# Mutating a nanobody against a FecR C-terminal domain

A leucine set among charged residues on a helix was the most distinctive feature of this site, which also included a neighboring strand edge. The target was a FecR C-terminal domain-containing protein from Bacteroidota, and the binder was a 122-residue nanobody. All structures and outcomes here were computed from modelled interfaces, and none was measured.

Target sequence: MPEPMALPTGQPQTLVFDHTPVVAVFKKLEAAYGIVINYDVDLLTGCELTAEFGSESLFEKLDLICRATESHYEVIDAQIVIYSKGCR

Starting nanobody: QVQLQESGGGLVQAGGSLRLSCAVSGSLSSDNTNGWYRQAPGKQREFVASIFSSGRTNYRDSVKGRFTISRDNAKNTVYLQMNSLKPEDTAVYYCNAIEITPGRTAKLKYYWGQGTQVTVSS

Here is the predicted structure of the unmutated complex.
């Protein structure tokens, strides 16, 4: 884990998604910010996102994605945990 | 078409306060957020604050405790109350709206204002 006790504040990073599977969106965030995101793959399979993120902080990006996927997140032990109702 | 118009910028001494307003015209879906961003000369535009329709807010760390975002749904207007202003807060301030289309193929659509200058003198 790149920062086991705390999440990075994160520099804003431009991330562009076009009909991108939400699981792949989360994987991109993990790589861009060096974080761990936990979620239920079965609930999110088939969900897609179209978005252009720019200067939003990591947490603003997470809030936007979660709102779009009827989800919310919590930070637990320096990991992001996604709680979702699914998009089906 | 959705349009956003900022107002309330100006010159203020350090330690002072300003209240920015953003009038939103046009129709947005009920799933939206409003936000404030800023850009100083020679720097990238940076996130300042956002507010969701639920009332949830996010702030840039450097403004937390000094700035407050709010929304008046009756006037379709978003505000940024800026207190304890510092010279580092000098920038053009932009409001935005993000229309959120949830579902299987979710989409975020961004709308931007033209900006209002805030200058904080020493």
């Amino acid at each position: 884990m790149p920062e086991p006790m705390a999440l990075p504040t994160g520099q804003p990073q431009t991330l562009v998604f076009d009909h991108t599977p939400v699981v792949a969106v989360f994987k991109k965030l993990e790589a861009a910010y060096g974080i761990v995101i936990n979620y239920d793959v079965d609930l999110l399979t088939g969900c897609e996102l179209t978005a252009e993120f720019g200067s939003e902080s990591l947490f603003e990006k997470l809030d936007l994605i979660c709102r779009a996927t009827e989800s919310h997140y919590e930070v637990i032990d320096a990991q992001i945990v996604i709680y979702s109702k699914g998009c089906r | 078409q959705v349009q956003l118009q900022e107002s309330g910028g100006g010159l203020v001494q350090a330690g002072g306060s300003l209240r920015l307003s953003c009038a939103v015209s046009g129709s947005l879906s009920s799933d939206n957020t409003n936000g404030w961003y800023r850009q100083a000369p020679g720097k990238q535009r940076e996130f300042v604050a956002s507010i969701f329709s639920s009332g949830r807010t996010n702030y840039r760390d450097s403004v937390k405790g000094r700035f407050t975002i709010s929304r008046d749904n009756a006037k379709n207007t978003v505000y940024l109350q800026m207190n304890s202003l510092k010279p580092e807060d000098t920038a053009v301030y932009y409001c935005n709206a993000i229309e959120i289309t949830p579902g299987r193929t979710a989409k975020l659509k961004y709308y931007w204002g033209q900006g209002t200058q805030v200058t904080v003198s020493s």

Numbering is sequential along each chain, with no antibody scheme. That leucine was target L64, flanked by E60, D63 and R67. The nanobody's CDR2 lay against this helix, while CDR3 paired its backbone with the strand at target E48 and T50. Every mutation was made in the nanobody and compared with the template, meaning the best design so far.

## Trial 1: G103L

G103L was predicted to be strongly deleterious. This CDR3 glycine had only grazed target E48, A68 and C87, and the mutant gave no reliable pose. The loop may need glycine's flexibility or small size here.

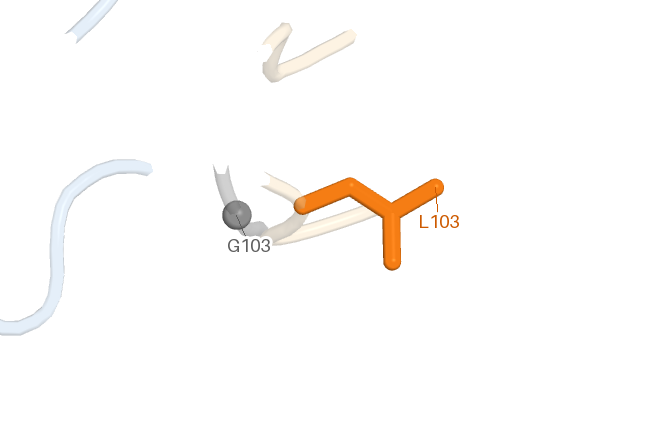
G103L is shown with no target residue near enough to draw; close-ups color old side chains gray, new ones orange and target residues blue. Only one of the repeated predictions is pictured each time, with dashes for its possible hydrogen bonds; the text goes by what most predictions agree on, which may be fewer bonds.

## Trial 2: T105D and K107I

Together, T105D and K107I in CDR3 were predicted to be neutral. Aspartate put a negative charge near target E48, and isoleucine only brushed target T50, where lysine had packed. Binder G103 gained a backbone hydrogen bond to target A68, possibly offsetting those costs.

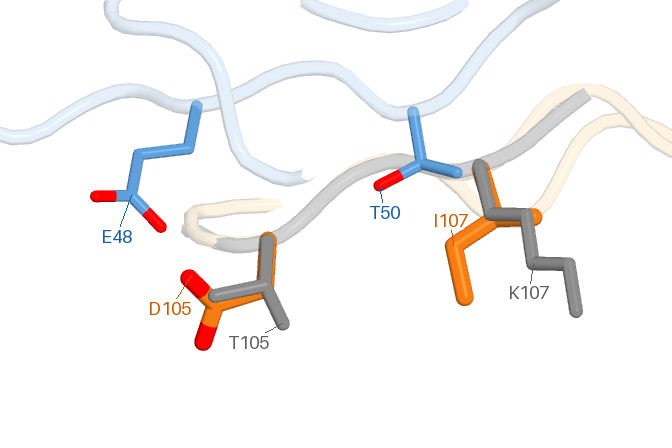
T105D and K107I are shown with target E48 and T50.

## Trial 3: T33M and I98D

T33M in CDR1 with I98D in CDR3 was expected to hurt badly. T33 had grazed target L64 and I98 had packed against it, but the mutant could not be placed confidently. Forcing a carboxylate against leucine is a plausible cause, though neither mutation was tested alone.

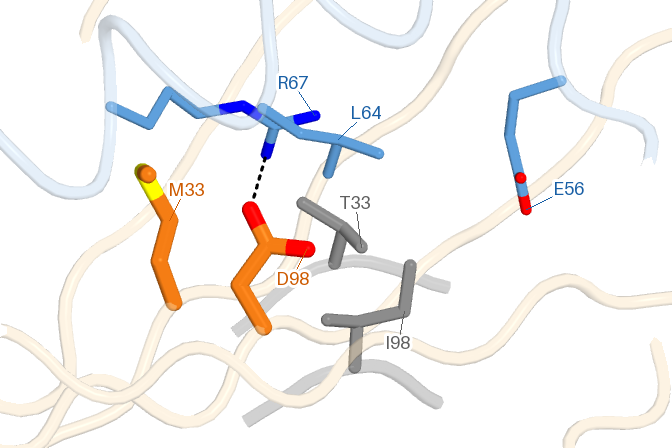
I98D and T33M are shown with target E56, L64 and R67.

## Trial 4: I100M and Y110F

The prediction for I100M with Y110F, both in CDR3, was deleterious. Methionine kept the contact with target R67 but traded A68 for L64. Phenylalanine packed against target E52, F53 and E56, yet lacked the hydroxyl for tyrosine's hydrogen bonds to E56 and the E52 backbone. Either change could have been responsible.

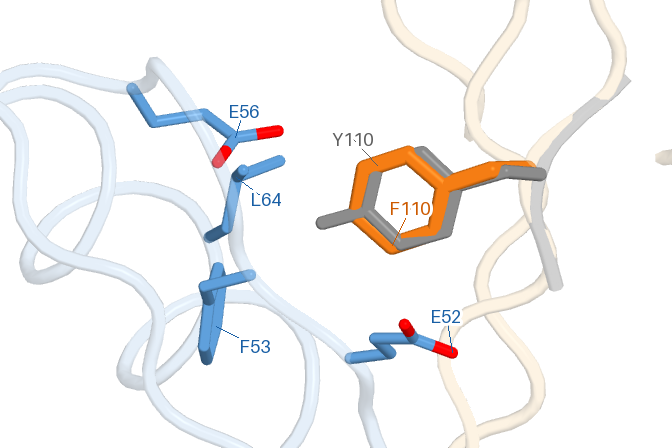
Y110F is shown with target E52, F53, E56 and L64.

## Trial 5: T33L and Y110L

Combining T33L with Y110L was expected to hurt. L33 added packing against target E60 and L64, but L110 hardly reached E52 and E56 and made neither of tyrosine's hydrogen bonds. Binder Y37 and N58 also lost their bonds to target E56 and E60, respectively. The extra packing apparently could not cover these polar losses.

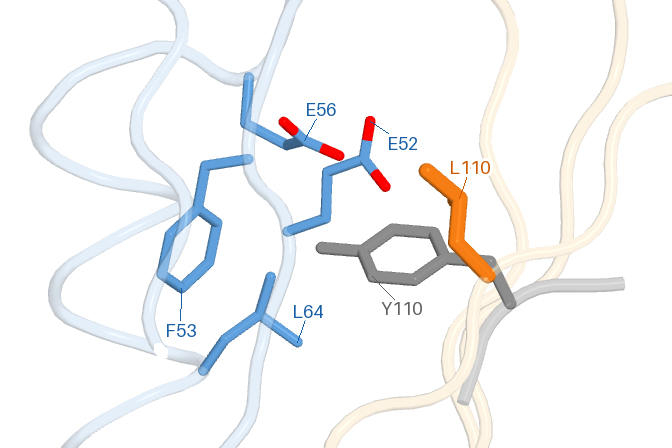
Y110L is shown with target E52, F53, E56 and L64.

## Trial 6: G103I and Y110P

G103I with Y110P was predicted to be severely deleterious. No dependable pose emerged, so there were no new contacts to read. Isoleucine could have strained the loop at the glycine, while proline removed tyrosine's hydrogen bonds and restricted the backbone.

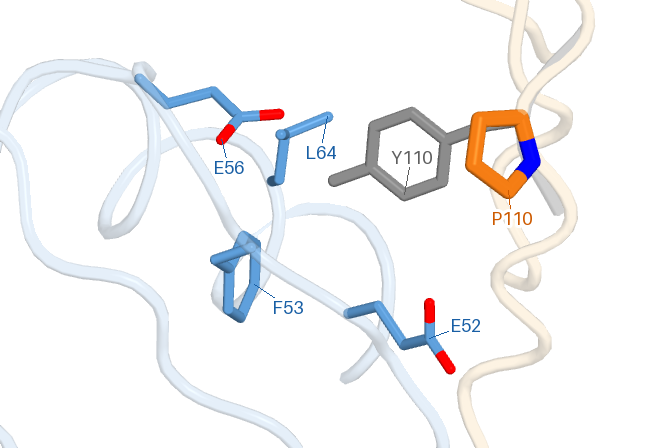
Y110P, laid onto the earlier design's pose, is shown with target E52, F53, E56 and L64.

## Trial 7: K107T

K107T was expected to help, and it became the template. Threonine touched target T50 less than lysine had, while binder T105 gained packing against target H19 and a hydrogen bond to E48. Threonine favors extended backbones and may have steadied the strand pairing. However, isoleucine shares that preference and gave no net gain alongside T105D, so the explanation is tentative.

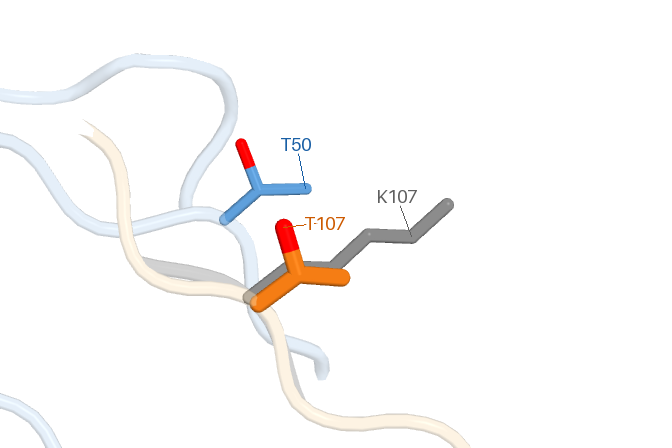
K107T is shown with target T50.

## Trial 8: N32Y

N32Y in CDR1 was predicted to be neutral. Neither asparagine nor tyrosine made steady contact with the target, so the ring apparently had nothing to engage.

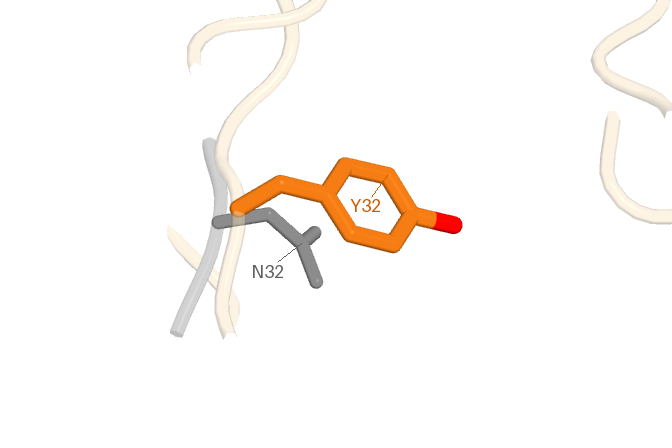
N32Y is shown with no target residue near enough to draw.

## Trial 9: S50T and A106N

A large deleterious effect was predicted for S50T in CDR2 with A106N in CDR3. S50 had hydrogen-bonded to target E60, while A106 had paired with the backbone of target E48 and T50 and packed against A68. The mutant had no trustworthy pose. Either larger side chain might have crowded a close fit.

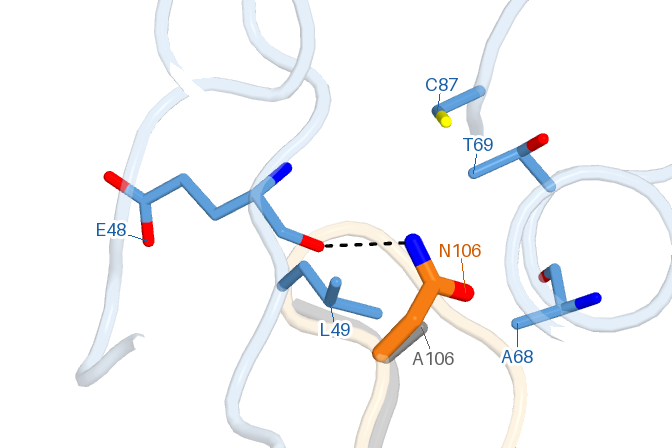
A106N is shown with target E48, L49, A68, T69 and C87.

## Trial 10: L108F

L108F in CDR3 was expected to hurt substantially. Leucine had packed against target A51, F53 and L64 while bonding to the T50 backbone. Phenylalanine also reached L49 and A68, but lost that backbone bond. Framework residues Y37 and F47 lost hydrogen bonds to target E56 and S55, respectively, suggesting that the ring had displaced the binder.

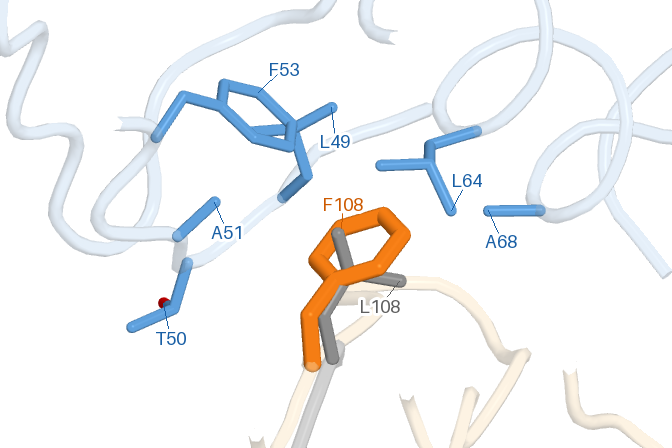
L108F is shown with target L49, T50, A51, F53, L64 and A68.

## Trial 11: R104I

R104I in CDR3 came out neutral in the prediction. Isoleucine gave up arginine's packing and hydrogen bond at target G46 and leaned on R88 instead. The backbone bond to target E48 survived, and it may matter more than the side chain here.

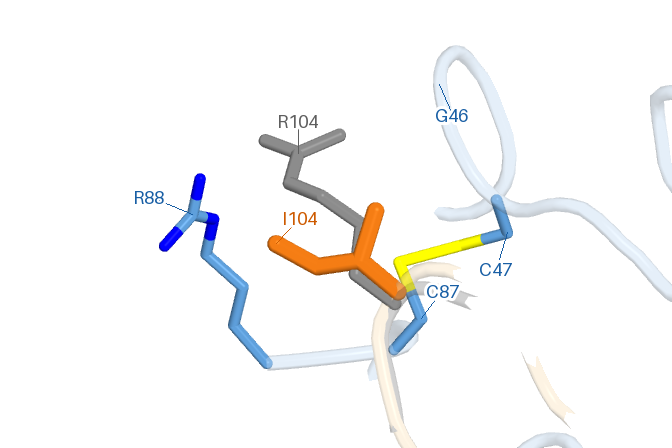
R104I is shown with target G46, C47, C87 and R88.

## Trial 12: T33R and T105H

T33R with T105H was predicted to be beneficial, and both joined K107T in the template. Where T33 had only grazed target L64, arginine packed against it and formed a salt bridge with E60. A long nonpolar stem with a positive tip suits such a leucine beside an acid.

H105 kept the hydrogen bond to target E48 but lost threonine's packing against H19 and E48. Binder T107 settled against target T50, and Y110 lost its bond to target E56. The salt bridge is an attractive explanation for the gain, but neither mutation was isolated.

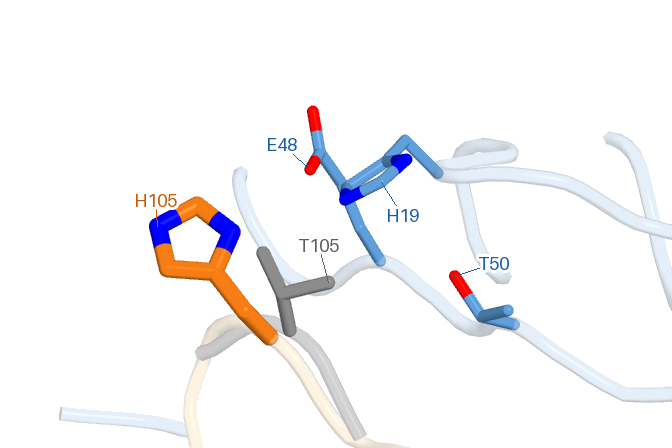
T105H is shown with target H19, E48 and T50.

## Trial 13: L108I

L108I was expected to hurt. Isoleucine kept the backbone bond to target T50 and extended its packing to L49 and A68. Although binder Y110 regained its bond to target E56, binder R33 lost packing against L64, F47 against E56, and F52 against E60. Branching closer to the backbone may have changed how the nanobody sat.

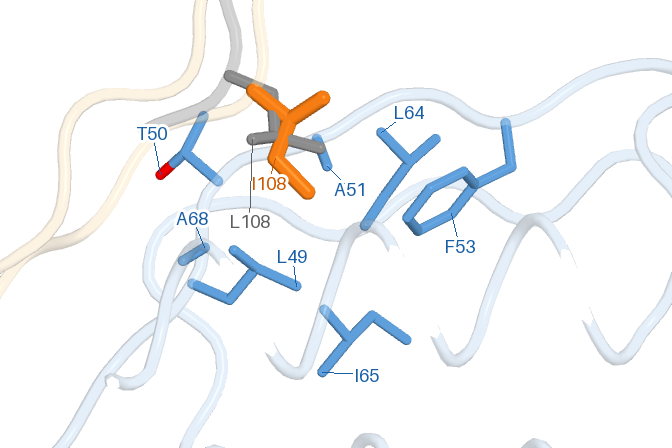
L108I is shown with target L49, T50, A51, F53, L64, I65 and A68.

## Trial 14: N32Y and L108I

Pairing N32Y with L108I was predicted to be deleterious. Y32 made no steady contact, while I108 added target L49, I65 and A68 to leucine's partners. Binder Y37 lost its hold on target E56, and F47 its backbone bond to S55. The single mutants pointed to L108I as the likely cause.

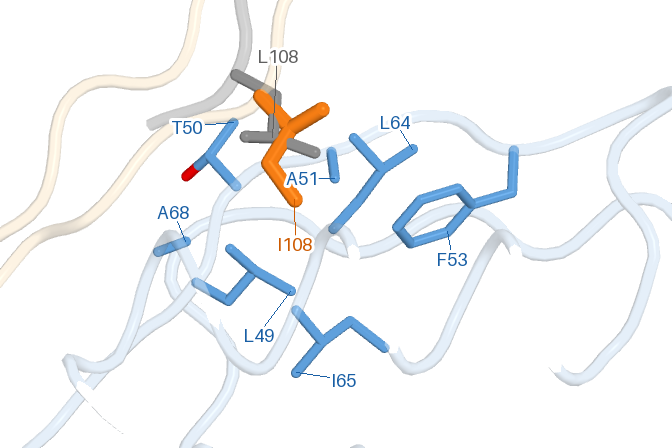
L108I is shown with target L49, T50, A51, F53, L64, I65 and A68.

## Trial 15: N32Y

On the updated template, N32Y alone was predicted to be neutral. Position 32 still had no steady partner, and binder T107 lost its packing against target T50 at no evident cost.

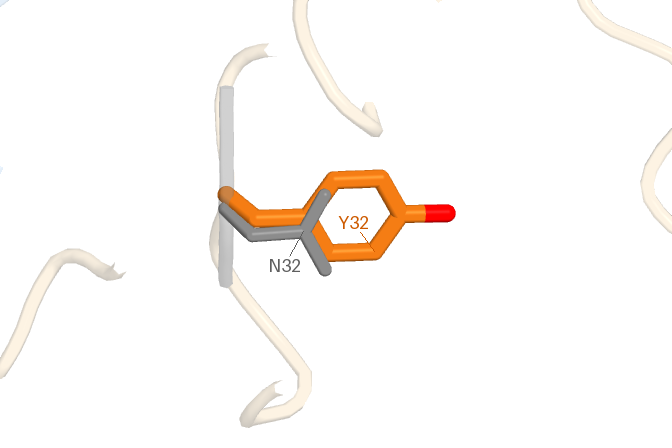
N32Y is shown with no target residue close enough to include.

## Trial 16: N32Y and Y110I

N32Y with Y110I was expected to hurt greatly. Y32 stayed clear of the target. Y110 had packed against target E52 and bonded to its backbone, whereas isoleucine only skimmed it. Binder Y37 and F47 also lost packing against target E56. Since N32Y alone was neutral, losing Y110 probably did the damage.

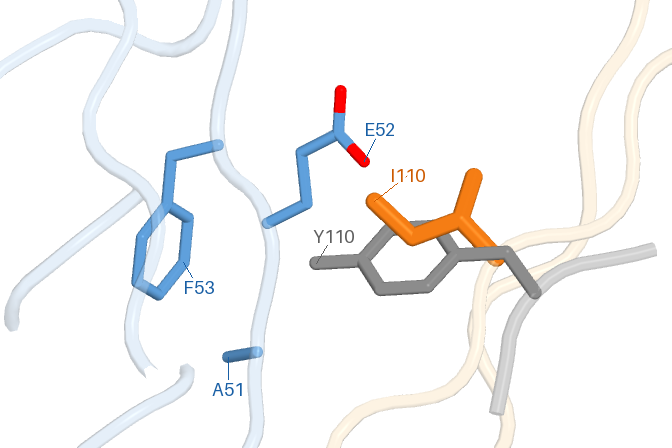
Y110I is shown with target A51, E52 and F53.

## Trial 17: E99D and L108I

E99D with L108I, both in CDR3, was predicted to be deleterious. Neither acid at position 99 made steady target contact. I108 again spread onto target L49 and A68, binder Y37 let go of target E56, and binder R56 came near the like-charged target R67. The outcome resembled L108I alone, so E99D offered no apparent rescue.

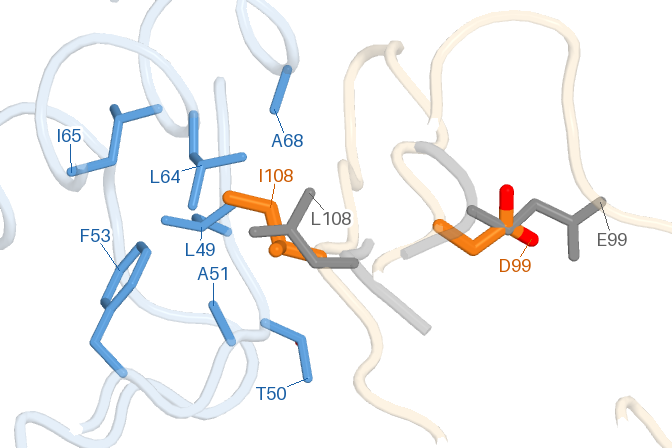
L108I and E99D are shown with target L49, T50, A51, F53, L64, I65 and A68.

## What the predictions favor

The best design carried T33R, T105H and K107T. It was predicted to bind far better than the start, with moderate confidence in its modelled interface.

Final nanobody: QVQLQESGGGLVQAGGSLRLSCAVSGSLSSDNRNGWYRQAPGKQREFVASIFSSGRTNYRDSVKGRFTISRDNAKNTVYLQMNSLKPEDTAVYYCNAIEITPGRHATLKYYWGQGTQVTVSS

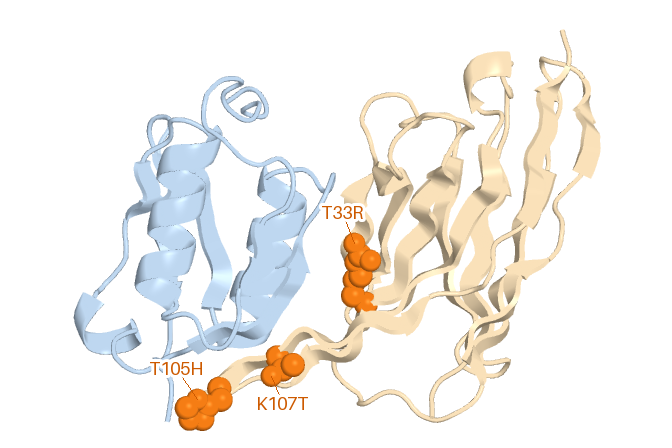
The final complex is shown with the target pale blue, the binder pale orange and the mutated side chains as orange spheres.

On the target's helix, the predictions favored nonpolar packing around L64, supplied by binder F52, I98 and L108, with complementary polar groups nearby. Binder R33, S50 and N58 met target E60, R56 and N58 met D63, and D31 met R67. Framework Y37 and F47 covered target E56.

Along the target's strand, they favored intact backbone pairing from binder positions 104, 106 and 108, with threonine at 107 and a hydrogen-bonding side chain at 105. Position 108 suited leucine, as both replacements touched more target residues yet fared worse. Position 110 suited tyrosine, whose hydroxyl could reach the target's E52 backbone. Positions 32 and 104 tolerated the substitutions tried.

The predictions argued against bulk at binder G103 and against replacing L108 or Y110. Less certainly, because the mutations came in pairs, they also disfavored an acid at binder position 98 and larger side chains at 50 and 106.